User: The target is a cystatin domain-containing protein from Mirini.

Target sequence: MFRFFVLAFALVAATNAINLDAIKPIAGGLMKGTVAQEKLQSVLAQANSDEKVKSIDNVKMQVVAGIRFIVDFTTQEDKQCTAIWVDAPWKNPKIQNVSVSCK

Starting minibinder: SISEYKELFENMNSTQKVILAAVLTQGYLKNGADDDEDFKALKKMFKEIMEDEIEDVKEKVKEEYGKKDEKLAEKIINALDAFKEGFLEIRNQ

Modelled complex:
Amino acid sequence: MFRFFVLAFALVAATNAINLDAIKPIAGGLMKGTVAQEKLQSVLAQANSDEKVKSIDNVKMQVVAGIRFIVDFTTQEDKQCTAIWVDAPWKNPKIQNVSVSCK
Amino acid sequence: SISEYKELFENMNSTQKVILAAVLTQGYLKNGADDDEDFKALKKMFKEIMEDEIEDVKEKVKEEYGKKDEKLAEKIINALDAFKEGFLEIRNQ
């Protein structure tokens, strides 16, 4: 049955027709979020960071081509760090553009 | 994985939810991942919440652009309706 293929194509066309630049102002900017400590630890591992997470201090999110996370955390050695990445679950790897910066 | 996205959605307004749903759907479909198990779970979550959220966004689009640019508002509303209908059809698969 070709119904599913027609619907998938129509759905992609509909999402393309949604004008993100026009509706972003209605959506707002950065929003508060959450992230599991295990997820943050795996993101650090992907970035080849040896830092061990002690606590998550702040989480911000933004809808881009995926979900951008901006996470402030404290390491087991009491360093203050920020990790930034994009979660794009259709990609491989799903976690893109990882940046880790510690003070 | 599905609980992770559900928690994210609960912290979003209607416009953010609809934009995220559209972006995720487009990402999966354009990359040939329409049978992905995570995407199947996300589609179920989207259908449970999206009809009311899309109607809220249509109202906000009318408020923001209805007087300023009536043609733009109409195009966005039609795209939102097409997105909703596409989800209703996929839901029955």
């Amino acid at each position: 049955m070709f119904r599913f293929f027609v619907l998938a194509f129509a759905l992609v066309a509909a999402t393309n027709a949604i004008n993100l630049d026009a509706i972003k102002p209605i959506a707002g900017g950065l929003m508060k979020g959450t992230v599991a400590q295990e997820k943050l630890q795996s993101v650090l591992a992907q970035a080849n960071s040896d830092e061990k997470v002690k606590s998550i201090d702040n989480v911000k999110m933004q809808v881009v081509a995926g979900i951008r996370f901006i996470v402030d955390f404290t390491t087991q050695e009491d360093k203050q760090c920020t990790a930034i990445w994009v979660d794009a679950p259709w990609k491989n790897p799903k976690i893109q553009n990882v940046s880790v910066s510690c003070k | 994985s599905i609980s992770e996205y559900k928690e994210l959605f609960e912290n979003m307004n209607s416009t953010q939810k609809v934009i995220l749903a559209a972006v995720l759907t487009q990402g999966y479909l354009k990359n040939g991942a329409d049978d992905d198990e995570d995407f199947k779970a996300l589609k179920k979550m989207f259908k449970e919440i999206m009809e009311d959220e899309i109607e809220d966004v249509k109202e906000k689009v009318k408020e923001e652009y209805g007087k300023k640019d009536e043609k733009l508002a109409e195009k966005i509303i039609n795209a939102l309706d097409a997105f909703k209908e596409g989800f209703l059809e996929i839901r029955n698969q």

Every structure and outcome here is a model's prediction, not a laboratory measurement. What does N11M/L20F do?

Expert: Predicted binding is improved, and this mutant becomes the running best. Binder Asn11 has no stable contact, whereas methionine lies against the target's Lys32, Gly33 and Thr34. Phe20 touches target Val63 and Ile67, as leucine does. The added nonpolar contact may help, but neither change is tested alone.

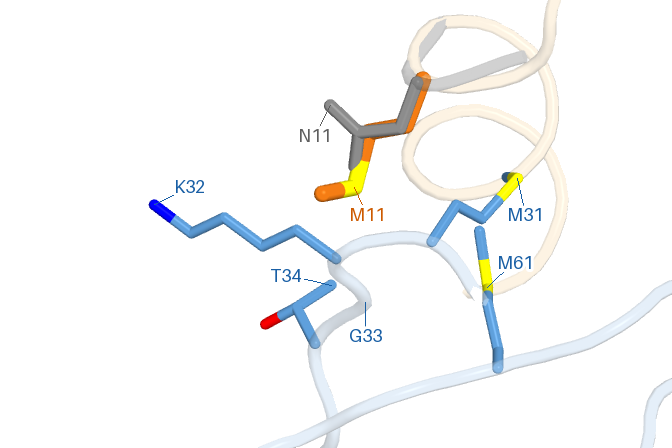
N11M beside target Lys32, Gly33 and Thr34, with the old side chain gray, the new one orange and the target's residues blue. Dashes in these pictures mark polar contacts in a single prediction; some don't hold up in repeat predictions, and the text doesn't count them.

User: What about L80S?

Expert: Computed binding goes down. Leu80, in the binder's fourth helix, rests on target Ile18, while serine only grazes target Leu11. The pose shifts, and binder Asn13 loses its hydrogen bond to the target's Ala27 backbone. Serine is probably too small and polar to hold this spot.

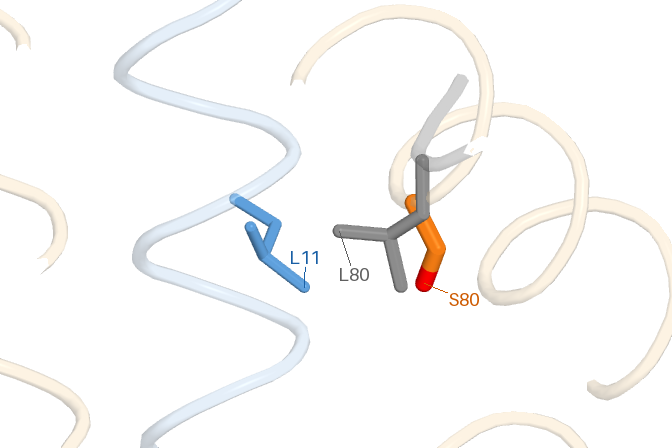
L80S with target Leu11, the old binder overlaid on the new pose.

User: And L8F/F87Y?

Expert: The pair is computed to be unfavorable. Binder residue 8 still meets target Thr34, Met61 and Phe69, and residue 87 still meets target Leu11. Some contacts change elsewhere, but they don't clearly explain the drop.

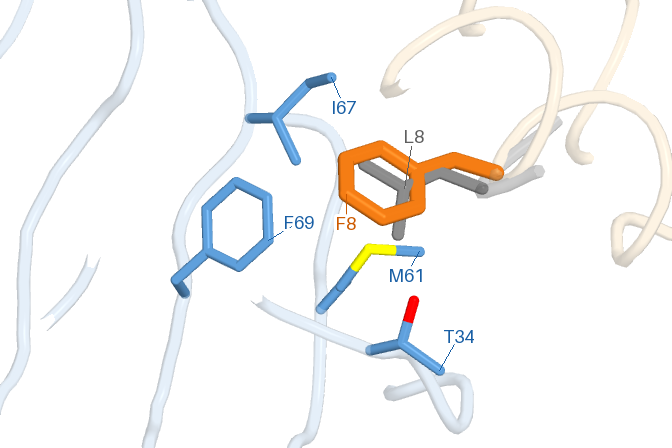
L8F among target Thr34, Met61, Ile67 and Phe69.

User: How does N13Y fare?

Expert: It is much less likely to bind, by the model, which finds no reliable pose. Asn13, in the loop before the binder's second helix, hydrogen-bonds to the target's Ala27 backbone. A bulky ring probably cannot reproduce that short polar link.

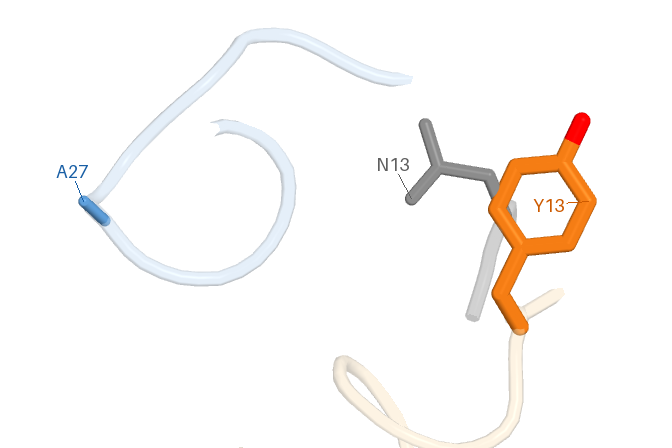
N13Y near target Ala27.

User: What happens with T15W?

Expert: Predicted binding is reduced. Like the binder's threonine, tryptophan touches target Ile23, Ile26 and Ala27, but the pose moves and binder Asn13 and Gln16 both lose their hydrogen bonds to that alanine's backbone. This suggests there is too little room for a large ring.

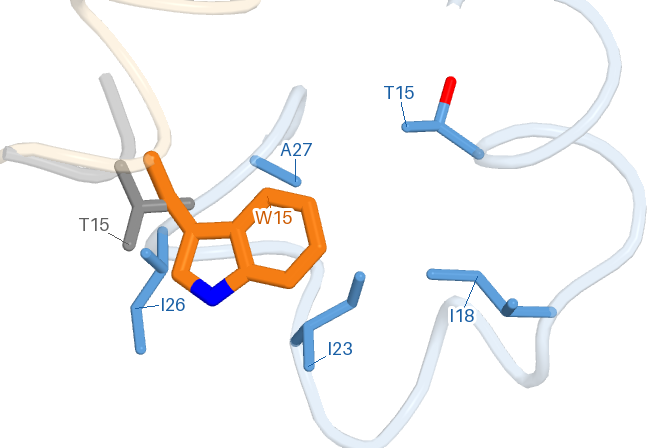
T15W with target Ile23, Ile26 and Ala27, the old binder overlaid on the new pose.

User: And Y28D?

Expert: Computed binding falls sharply, and the placement of the binder becomes uncertain. Tyr28, in the binder's second helix, sits against target Pro89. Aromatic rings pair well with proline, and a short, charged aspartate is likely a poor substitute.

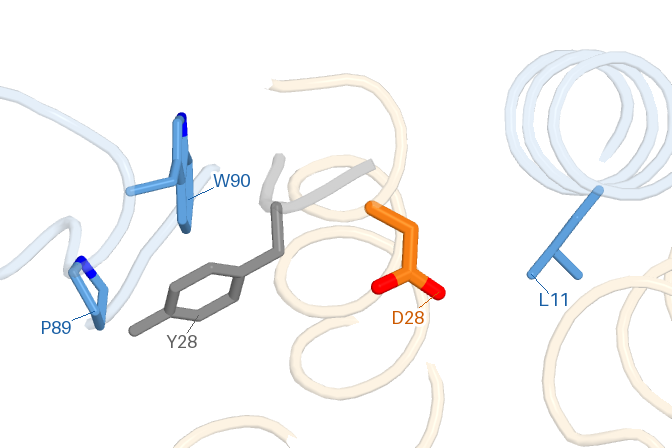
Y28D with target Leu11, Pro89 and Trp90, the mutant overlaid on the earlier pose.

User: What does D34E/L80M do?

Expert: This mutant is less likely to bind, by the model. Binder loop residue 34 loses touch with target Phe4, and residue 80 trades target Ile18 for Phe9 as the pose shifts. L80S also moves the binder, so leucine's shape may matter, though D34E could contribute.

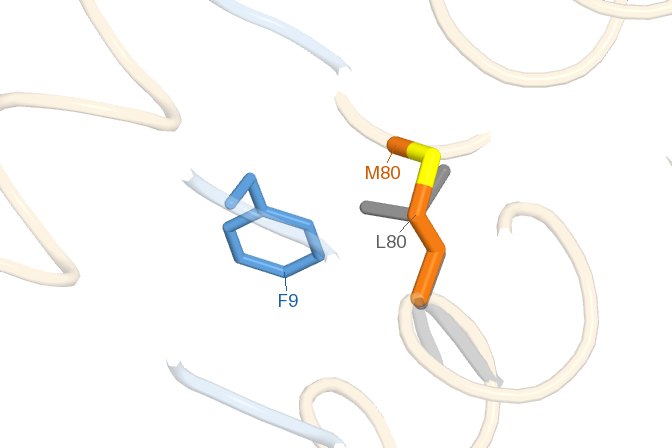
L80M with target Phe9, the old binder overlaid on the new pose.

User: What about L24A?

Expert: Computed binding goes up, making this the running best. Leu24, in the binder's second helix, touches target Pro89 and Trp90; alanine keeps only Trp90. However, binder Phe20 now reaches Pro89, while binder Leu8 gains target Ile67 and binder Met11 gains target Met61. The smaller side chain seems to let its neighbors settle closer.

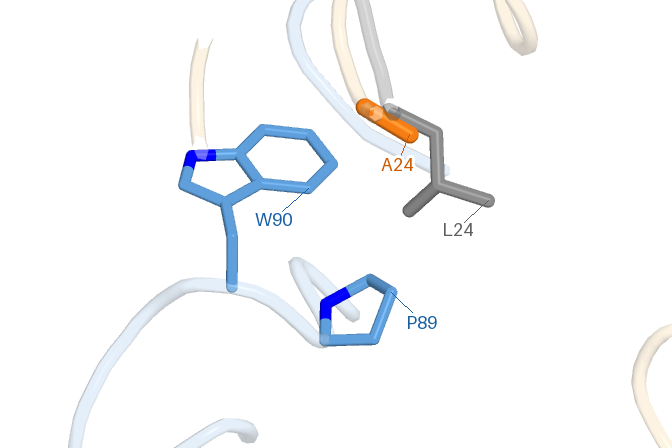
L24A beside target Pro89 and Trp90.

User: And Y5Q/E89V?

Expert: Predicted binding is greatly reduced. Tyr5, in the binder's first helix, hydrogen-bonds to target Asp87 and lies against Pro89, which glutamine only brushes. Binder Val89 keeps the contact with target Leu7 but cannot form glutamate's salt bridge to target Arg3. Either loss could be responsible.

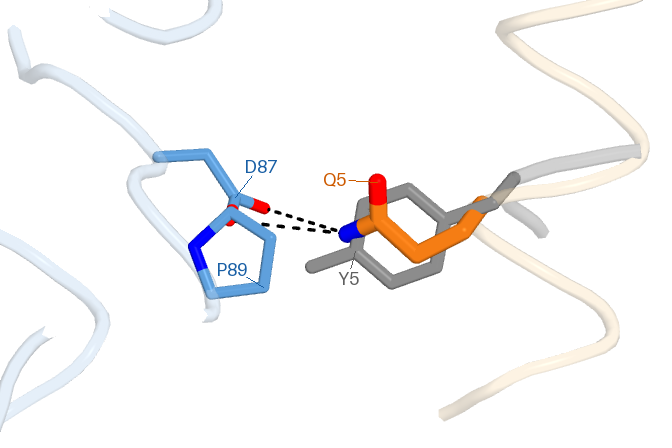
Y5Q near target Asp87 and Pro89.

User: How does E7R/K30P fare?

Expert: It is computed to be strongly unfavorable, with no trustworthy pose. In the running best, binder Glu7 touches target Thr34 and binder Lys30 touches target Val12. Proline may disrupt the second helix, but the charge reversal at position 7 could also matter.

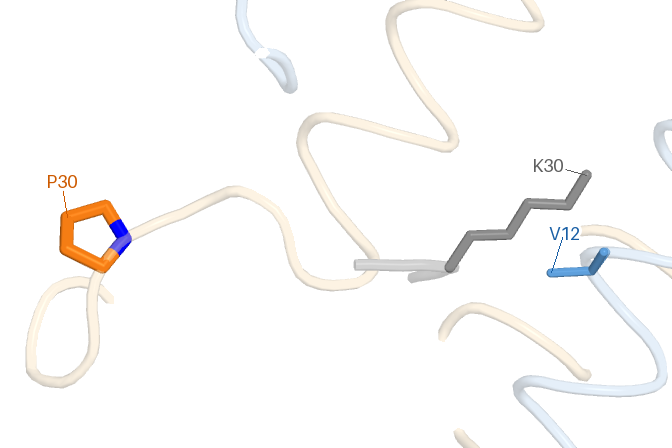
K30P near target Val12, the mutant overlaid on the earlier pose.

User: What about I19V?

Expert: Predicted binding is essentially unchanged, so Ile19 stays. Valine at this second-helix site keeps target Leu20 and Val63 but loses Ile23. A slightly shorter branched side chain appears sufficient for this nonpolar patch.

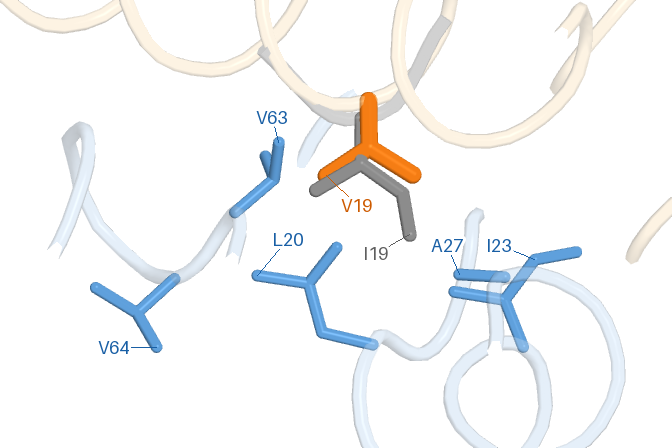
I19V among target Leu20, Ile23 and Val63.

User: And A24L/L42A?

Expert: Computed binding drops. The binder's restored Leu24 touches target Trp90, as alanine does, but binder Phe20 loses target Pro89 and binder Asn31 loses its hydrogen bond to the Trp90 backbone. That fits crowding at position 24, although L42A also removes a faint contact with Pro89.

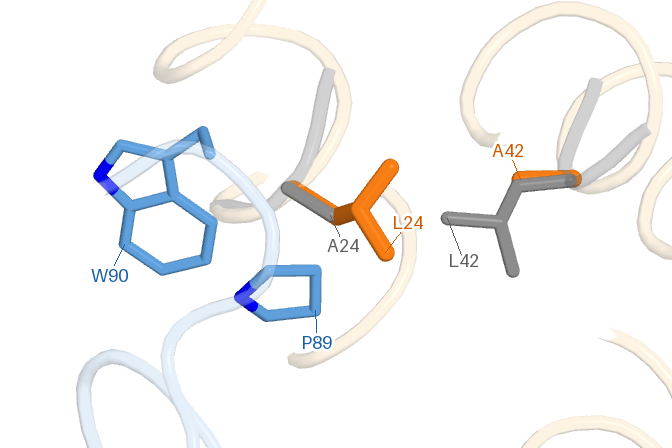
A24L/L42A beside target Pro89 and Trp90.

User: What does K60Q do?

Expert: Predicted binding stays about level, and Lys60 is retained. Both side chains reach from the binder's third helix to target Ile26, so the positive charge seems dispensable.

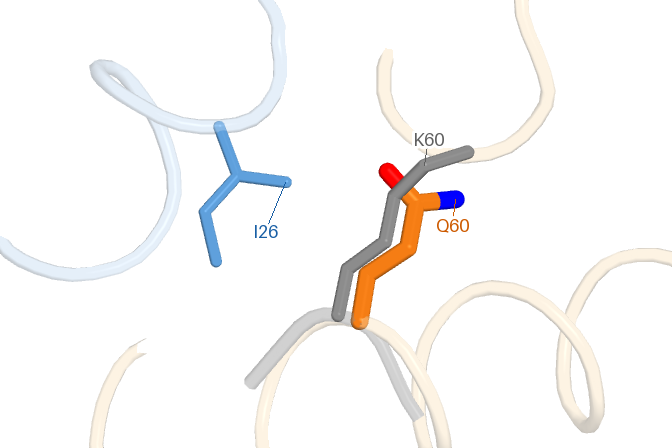
K60Q next to target Ile26.

User: What happens with V23S/E64Y?

Expert: The mutant is more likely to bind, by the model, and becomes the running best. Binder Ser23 keeps valine's contacts with target Ala65 and Trp90. Binder Tyr64 covers target Pro25 as well as Ile26, which binder Val61 now touches too. A ring plausibly suits that nonpolar surface better than glutamate, but the two changes cannot be credited separately.

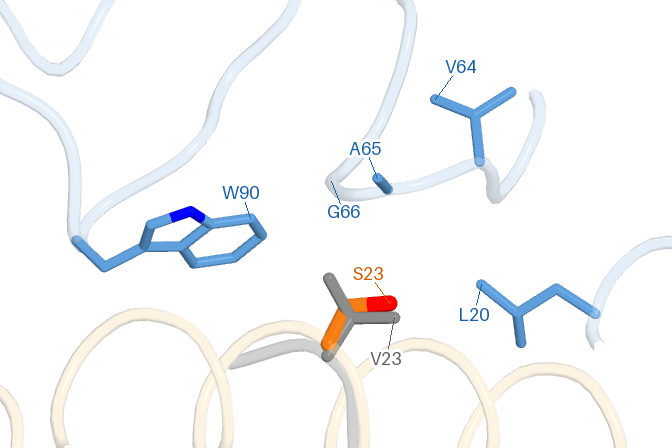
V23S among target Val64, Ala65, Gly66 and Trp90.

User: And F20S/L72E?

Expert: Computed binding goes down steeply. Binder Phe20 spans target Gly66, Ile67 and Pro89, whereas serine just skims Val63, and binder Tyr5 loses its hydrogen bond to target Asp87. Binder residue 72 stays marginal, near target Asn19 and Ala22. Losing the ring is the likelier cause, though it isn't isolated.

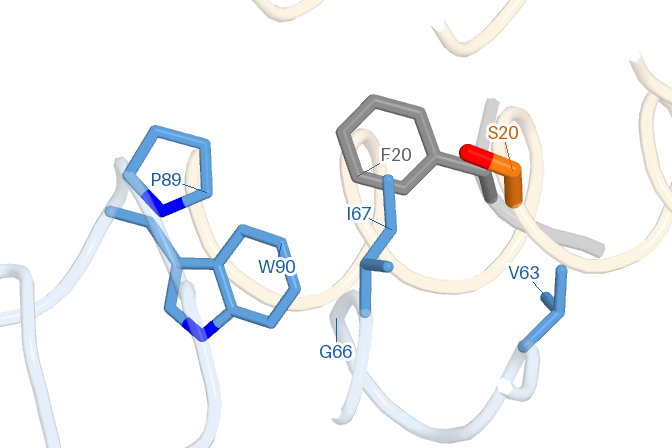
F20S with target Val63, Gly66, Ile67 and Pro89.

User: How does Q26P/Y64T fare?

Expert: Predicted binding is far lower. Binder Gln26 hydrogen-bonds to target Thr15, while proline makes no lasting contact and may distort the second helix. Binder Thr64 keeps target Ile26 but gives up Pro25. Both changes may contribute.

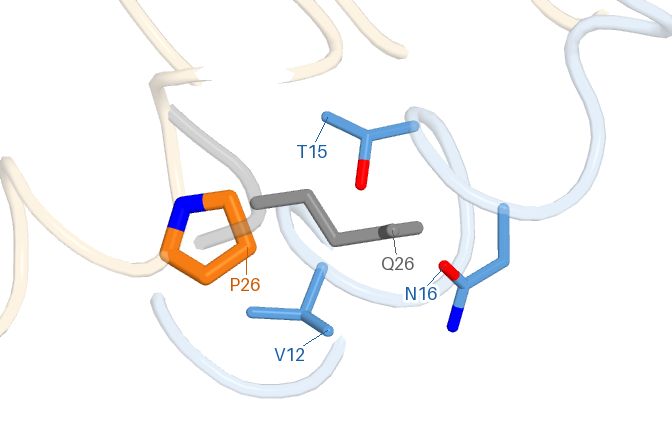
Q26P near target Val12, Thr15 and Asn16.

User: What about L8Y/S23T?

Expert: Computed binding hardly moves, so the running best stands. Binder Tyr8 keeps target Met61, Ile67 and Phe69 and adds Thr34, while binder Thr23 keeps target Ala65 but loses Trp90. A ring can apparently fit at position 8, though the two effects might cancel.

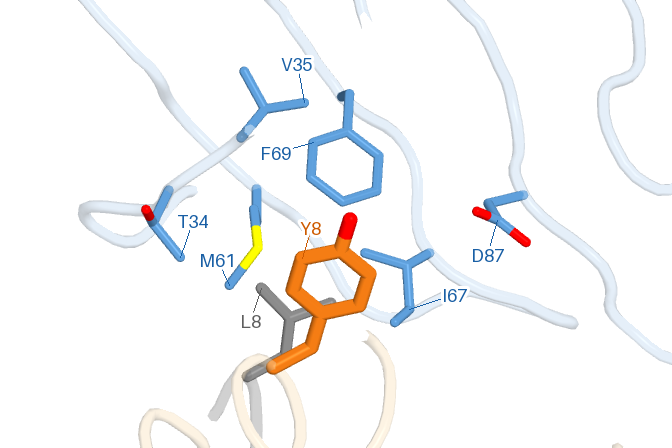
L8Y among target Thr34, Met61, Ile67 and Phe69.

User: Which design is best overall?

Expert: The one carrying N11M/L20F/V23S/L24A/E64Y. Its predicted binding is greatly improved over the start, and its interface is modelled with confidence.

Final sequence: SISEYKELFEMMNSTQKVIFAASATQGYLKNGADDDEDFKALKKMFKEIMEDEIEDVKEKVKEYYGKKDEKLAEKIINALDAFKEGFLEIRNQ

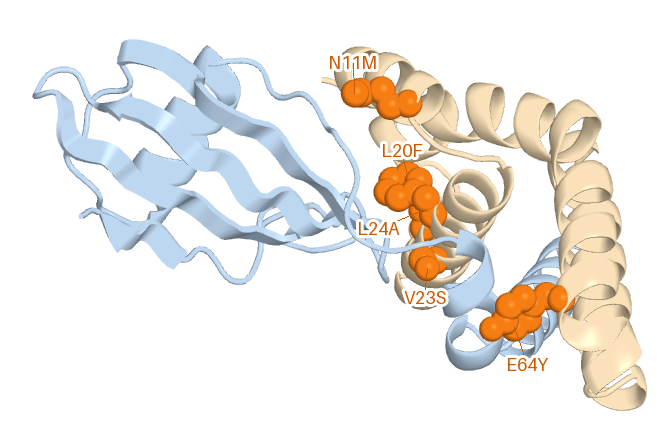
The final complex, with the target pale blue, the binder pale orange and the side chains that differ from the start as orange spheres.

User: What does this target want from a binder?

Expert: The predictions favor broad nonpolar contact, held in place by a few polar links. Around the target's Ile67, Pro89 and Trp90, they favor aromatic binder residues, Tyr5, Phe20 and Tyr28, with a small Ala24 leaving room. Binder Leu8 and Met11 cover target Met61 and its surroundings. Along the target's helices, Leu80 suits Ile18, isoleucine or valine at binder position 19 suits Leu20, and Tyr64 lies over Pro25 and Ile26.

The polar links to keep are binder Asn13 and Gln16 to the target's Ala27 backbone, binder Tyr5 to target Asp87, binder Gln26 to target Thr15, and binder Glu89 to target Arg3. The evidence is most direct for binder positions 13, 15, 24, 28 and 80, which are changed singly; most others rest on paired changes or contacts alone.

The predictions argue against bulk at binder positions 13, 15 and 24, against small or polar replacements at 5, 20, 28 and 80, and probably against proline in the second helix.